User: How does a minibinder cover a site that combines greasy side chains, a polar loop and a cluster of arginines? The target is a PbsX family transcriptional regulator from Pseudomonas, possibly just one domain of it.

Target sequence: MFNVASSFLLQESQMELNDALGQALRNARLRKGFTQEDFGGISSRTYISSLERGMKAVTVNKLATIAEMMDVHPLSILAEGFALQSGTSLDALLARVKKELSDD

Starting binder: SLDELDEEYFTTKEALRNLRRSFIEALKKGMSEEEYESFVKEGREYLSRIDELRELIKEEQAQ

Here is the predicted structure of the unmutated complex.
């Protein structure tokens, strides 16, 4: 009874990649105290909003530019985004990355 | 306006995330059938509004 009708409430962590990266960007922006308007000169408010809502894919170069403006390493945003997408802890994700880079 | 739609989009998504966390906690404590139906109804309303907001934002951006 409870499990079938409510399965969408149990989907804690299977986000599409653009959604997950957008949420991670928004989380980083809010932690650093930036508004969506604070990126004028490199990205419009409308573009930042679209990224955060998962409506557009961001390039690595653009992500790096946005992150550096906030004094955040772009890998911090990527790591949170992939952790959100897969529903794993950040610690588990980073341990896996470190192991893979060591194993060749 | 686009600003108002964007704000409601994030507020609604945050509300759904909060509802999901509350639902999981209620499962651990045990919940009544009335509580269960309330969670499902509210969750469906948030999902429906999110879909609607995506369409409204697309329409606003096309102008």
């Amino acid at each position: 009874m409870f499990n079938v009708a409510s399965s969408f409430l149990l989907q804690e962590s299977q986000m599409e990649l653009n959604d997950a990266l957008g949420q991670a960007l928004r989380n980083a922006r809010l932690r650093k105290g930036f508004t969506q308007e604070d990126f004028g000169g490199i990205s419009s408010r409308t573009y930042i909003s679209s990224l955060e809502r998962g409506m557009k894919a961001v390039t690595v170069n653009k992500l790096a530019t946005i992150a550096e403006m906030m004094d955040v390493h772009p890998l911090s945003i990527l790591a949170e985004g992939f952790a959100l997408q897969s529903g794993t802890s950040l610690d588990a994700l980073l341990a896996r990355v470190k192991k893979e880079l060591s194993d060749d | 306006s686009l600003d108002e739609l964007d704000e409601e989009y994030f507020t609604t998504k945050e509300a759904l995330r909060n509802l999901r966390r509350s639902f999981i906690e209620a499962l651990k404590k045990g919940m009544s059938e009335e509580e269960y139906e309330s969670f499902v109804k509210e969750g469906r309303e948030y999902l429906s509004r999110i879909d609607e907001l995506r369409e409204l934002i697309k329409e606003e951006q096309a102008q």

Expert: It has to bury nonpolar surface while supplying partners for the polar groups it takes away from water. All the structures and outcomes here are computed predictions, and none is a measurement. Each variant is compared with the parent sequence, meaning the best design so far.

User: What does E33L do?

Expert: E33L is predicted to be neutral, so the parent sequence stays. Glu33, in the binder's second helix, only grazes target Met1, and leucine finds no lasting partner.

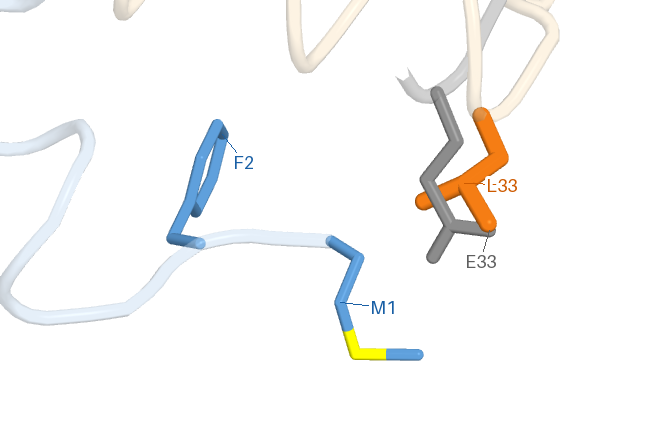
E33L near target Met1 and Phe2, with the old side chain gray, the new one orange and target residues blue. Dashes in these pictures mark polar contacts in a single prediction; the discussion ignores those that don't recur across predictions.

User: And Y36F?

Expert: Y36F ranks about the same and is not kept. Binder Tyr36, in the second helix, hydrogen-bonds to target Ser6 and the Met1 backbone. Phenylalanine loses those bonds but still rests against Ser6, suggesting that the hydroxyl adds little.

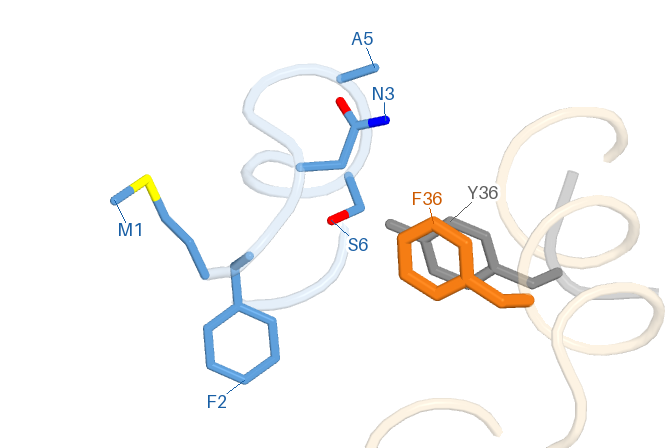
Y36F with target Met1, Ser6 and nearby residues.

User: What about D3E, in the first helix?

Expert: D3E leaves the ranking essentially unchanged, and the parent sequence stands. Either acid forms a salt bridge with target Arg45. A new contact between binder Leu27 and target Phe2 brings no evident benefit.

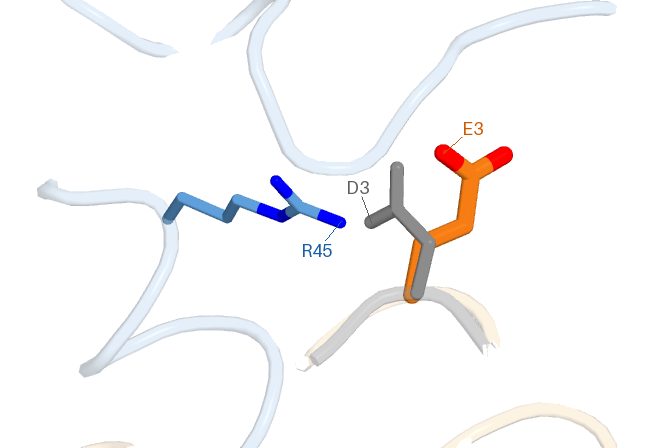
D3E beside target Arg45, with the old binder laid onto the new pose.

User: And the same swap further along, D6E?

Expert: D6E is predicted to be beneficial and enters the parent sequence. Binder Asp6 hydrogen-bonds to target Ser49. Glutamate keeps that bond and adds a salt bridge to target Arg26 and a hydrogen bond to Gln36. Its extra reach seems to outweigh approaching the like charge of target Glu52. Binder Arg17 also gains contact with target Met15.

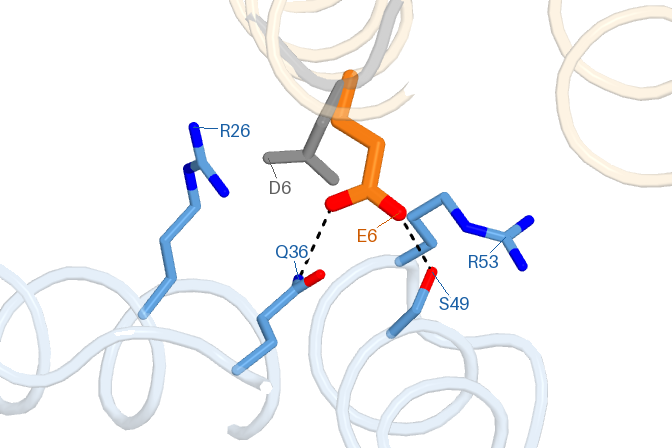
D6E among target Arg26, Gln36, Ser49 and Arg53, with the old binder laid onto the new pose.

User: How does Y9D fare?

Expert: Y9D ranks far worse and is dropped. Binder Tyr9, in the first helix, lies against target Arg53 and hydrogen-bonds to its backbone. The variant cannot be placed reliably on the target, so it is only an inference that the short acid fails to replace the ring's surface and reach.

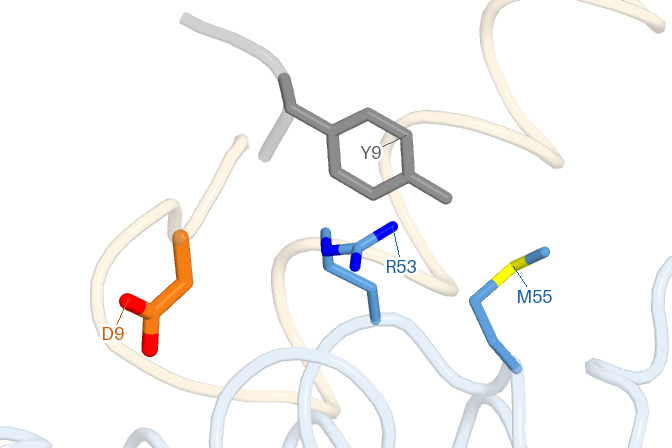
Y9D laid onto the earlier design's pose, near target Arg53 and Met55.

User: What about F10D, next door?

Expert: F10D is predicted to be neutral and is not adopted. The binder's Phe10 ring touches target Gln23, Arg26, Glu52 and Arg53, whereas aspartate forms a salt bridge with Arg53. Nearby, binder Glu6 gains a bridge to target Arg45 and loses its bond to Gln36. Charge pairing may compensate for the lost packing.

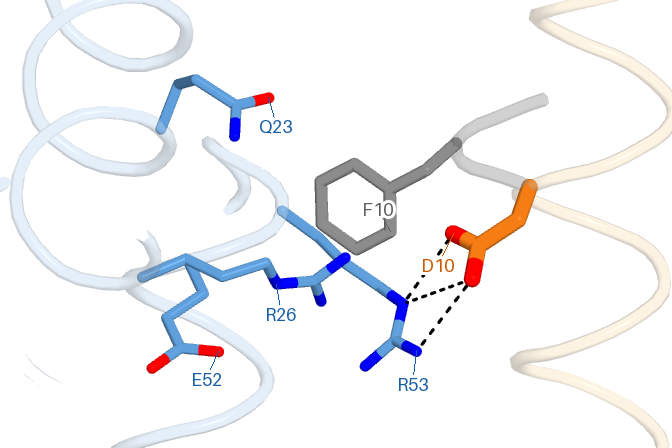
F10D with target Gln23, Arg26, Glu52 and Arg53.

User: What happens with R17Y and E55Q together?

Expert: The pair ranks level with the parent sequence, and neither change is kept. In the binder's first helix, Tyr17 retains arginine's contact with target Met15 and adds a hydrogen bond to target Asp19. Binder position 55, in the second helix, has no stable target contact either way. The separate effects cannot be read from this variant.

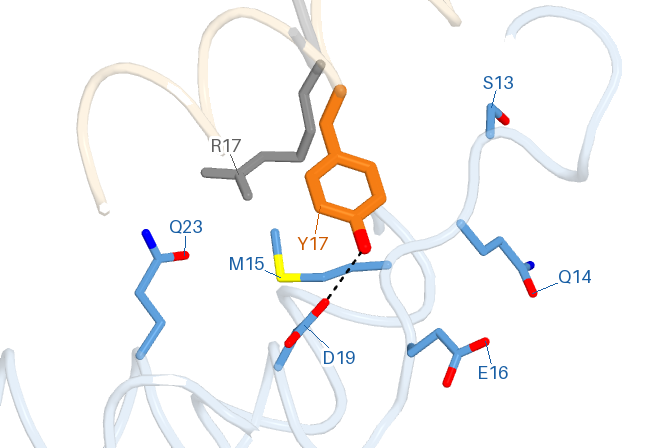
R17Y with target residues including Gln14, Met15, Glu16 and Asp19.

User: And I24H with G43A?

Expert: Together they are predicted to strengthen binding, and both carry forward. Binder Ile24, in the first helix, has no steady partner, but histidine hydrogen-bonds to the backbone of target Leu9 and Gln11. In the second helix, Gly43 only brushes target Phe8 and Leu9, while alanine settles against Leu9.

Other contacts shift too: binder Leu16 and Arg20 take over from Arg44 against target Phe8, and binder Tyr36 and Val40 stop pressing on target Ser6. The new bonds, the added methyl or alanine's preference for helices could each help, so neither change gets sole credit.

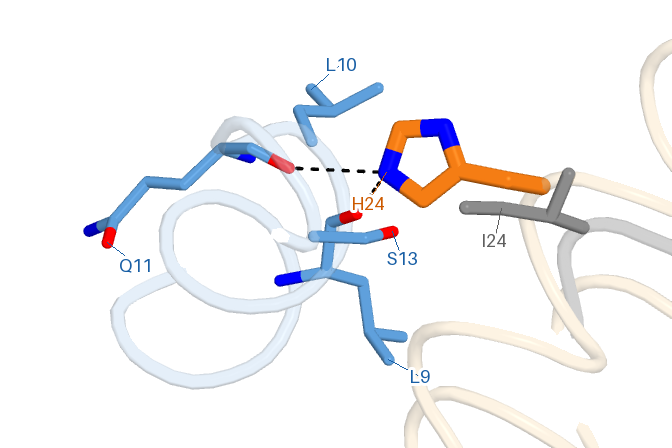
I24H with target Leu9, Leu10, Gln11 and Ser13.

User: What does F10P do?

Expert: F10P is predicted to be strongly deleterious and is discarded. Binder Phe10 sits against target Arg26, Glu52 and Arg53, and with proline no trustworthy arrangement emerges. Proline lacks a backbone amide hydrogen, so it may disturb the helix as well as remove the ring.

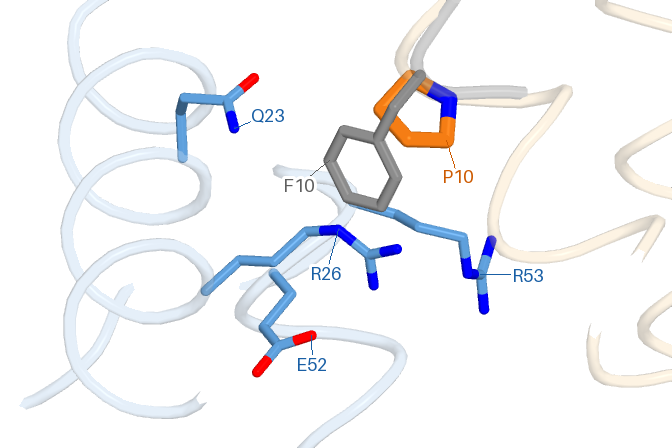
F10P laid onto the earlier design's pose, near target Gln23, Arg26, Glu52 and Arg53.

User: What about R17Y alone, on the current parent sequence?

Expert: R17Y ranks far better and is kept. Where binder Arg17 touches only target Met15, tyrosine nestles among target Phe8, Gln14, Met15 and Asp19, hydrogen-bonding to Asp19 and the Glu16 backbone. Binder Lys13 also gains a bond to the target's Arg53 backbone. A ring with a polar tip appears to suit this mixed surface. The earlier neutral variant included E55Q and lacked His24 and Ala43, and either difference could explain the contrast.

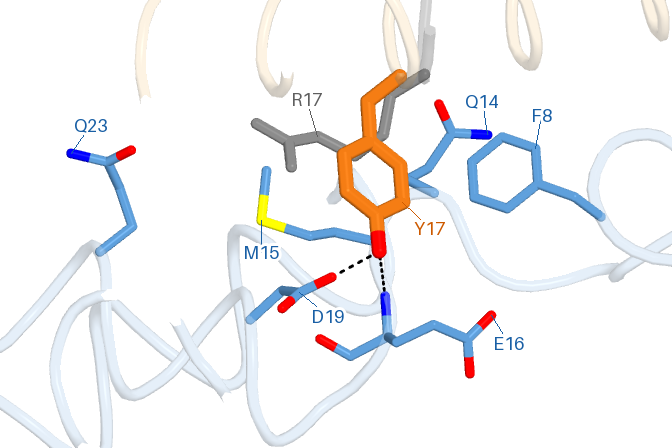
R17Y with target residues including Phe8, Gln14, Met15, Glu16 and Asp19.

User: How does R20H come out?

Expert: R20H is predicted to weaken binding greatly, so arginine stays. From the first helix, binder Arg20 forms a salt bridge with target Glu16 and hydrogen-bonds to Ser13 and the Phe8 backbone. Histidine still touches target Phe8 and Leu9 and bonds to the Gln11 backbone, but loses that network, probably because it is shorter and mostly uncharged. Binder Lys13 and Tyr17 lose bonds to the target backbone too.

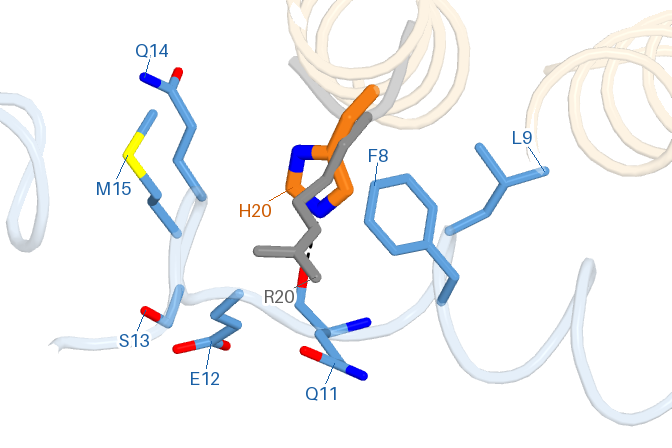
R20H with target Phe8, Leu9 and Gln11 through Met15.

User: And E42Q?

Expert: E42Q makes no appreciable difference to the ranking and is left out. Neither side chain engages the target from this second-helix position, although binder Ala43 picks up a contact with target Ala5.

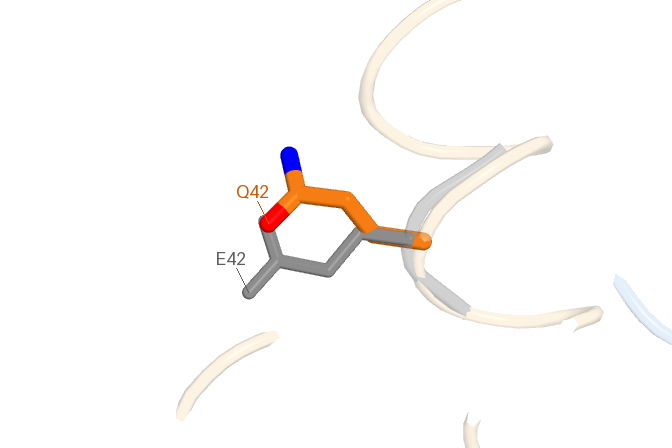
E42Q, with no target residue close enough to be drawn.

User: What about F10S?

Expert: F10S ranks much worse, and the parent sequence keeps Phe10. Serine gives up the ring's contacts with target Arg26 and Glu52 and hardly reaches Arg53. Binder Glu6 also loses its links to target Arg26 and Gln36. Serine plausibly offers neither phenylalanine's packing nor aspartate's compensating charge, though aspartate was assessed on an earlier parent sequence.

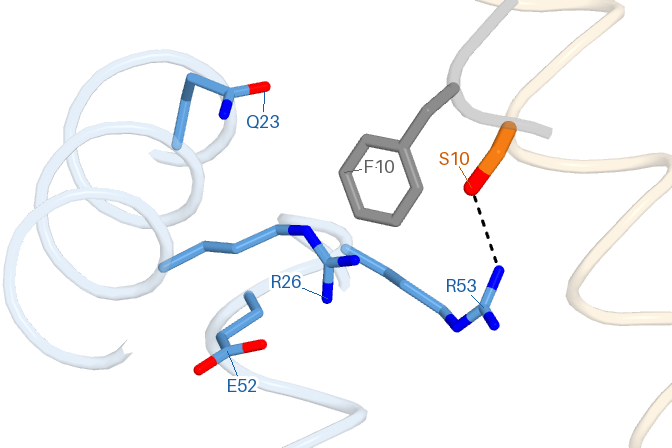
F10S with target Gln23, Arg26, Glu52 and Arg53.

User: What is the result for E6H?

Expert: E6H is predicted to be highly deleterious and is rejected. Binder Glu6 links target Arg26, Gln36 and Ser49, while the histidine variant has no dependable placement to inspect. Since aspartate also trails glutamate, both charge and reach probably matter.

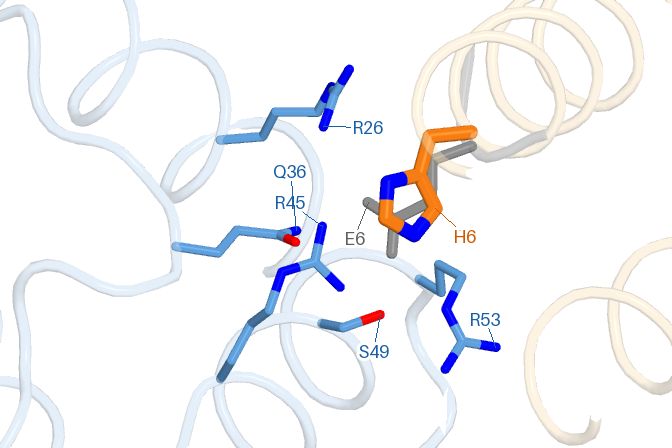
E6H laid onto the earlier design's pose, among target Arg26, Gln36, Arg45, Ser49 and Arg53.

User: And R54N?

Expert: R54N ranks better and joins the parent sequence. Binder Arg54, in the second helix, leans on target Met55. Asparagine preserves that contact and adds a hydrogen bond to target Arg53. Removing a positive charge near that arginine may also help.

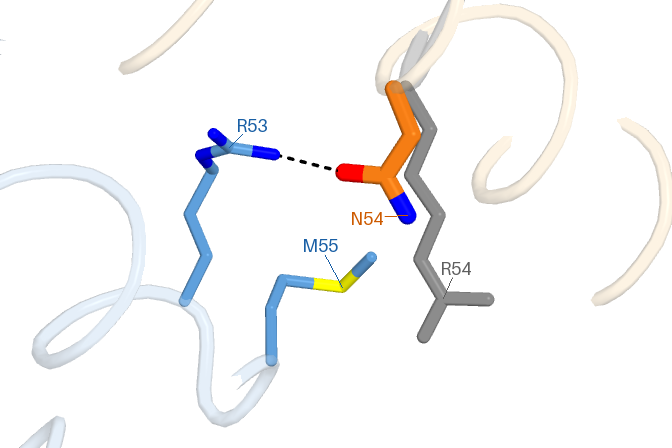
R54N beside target Arg53 and Met55.

User: What does Y17R do now?

Expert: Y17R is predicted to weaken binding, so tyrosine remains. Binder Arg17 touches only target Met15, giving up the ring's wider packing and its bonds to Asp19 and the Glu16 backbone. Binder Arg20 finds other hydrogen bonds but loses its salt bridge to target Glu16, which suggests that Tyr17 also helps position its neighbours.

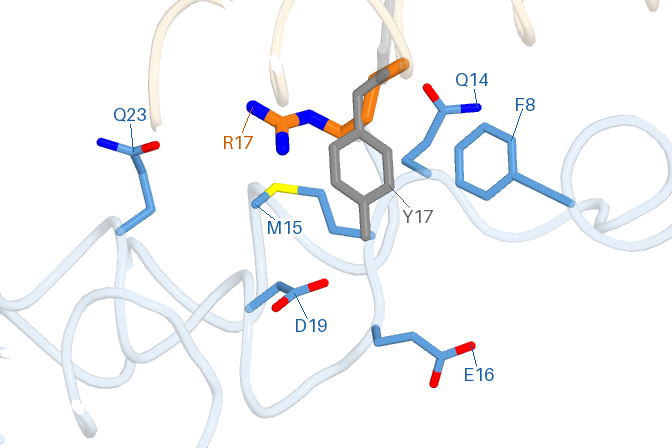
Y17R with target residues including Phe8, Gln14, Met15, Glu16 and Asp19.

User: Which design is best overall?

Expert: The one carrying D6E, R17Y, I24H, G43A and R54N. It ranks far better than the start, and its interface is predicted with confidence.

Final binder: SLDELEEEYFTTKEALYNLRRSFHEALKKGMSEEEYESFVKEAREYLSRIDELNELIKEEQAQ

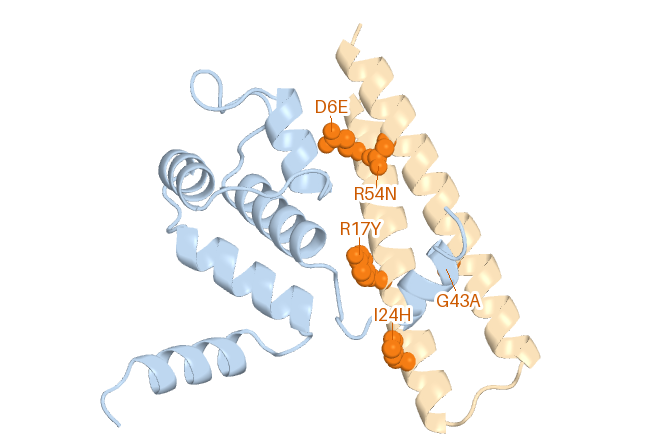
The whole final complex, with the target pale blue, the binder pale orange and side chains that differ from the start as orange spheres.

User: So what does this target want from a binder?

Expert: The predictions favor an interface carried mainly by the binder's first helix. Facing the target's arginines, they favor an acid at binder position 3, glutamate at 6, tyrosine at 9 and phenylalanine at 10, where aspartate is tolerated in an earlier background. Around the target's loop and Asp19, they favor tyrosine at binder position 17 and arginine at 20, alongside Lys13.

Near target Leu9, the favored design has nonpolar binder Leu19 and Phe23, plus His24 and Ala43, which are supported only as a pair. Beside target Arg53, a neutral amide is preferred to arginine at binder position 54.

The predictions disfavor histidine at binder positions 6 and 20, aspartate at 9, and proline or serine at 10, and they show little to gain from the changes tried at 33, 36 and 42.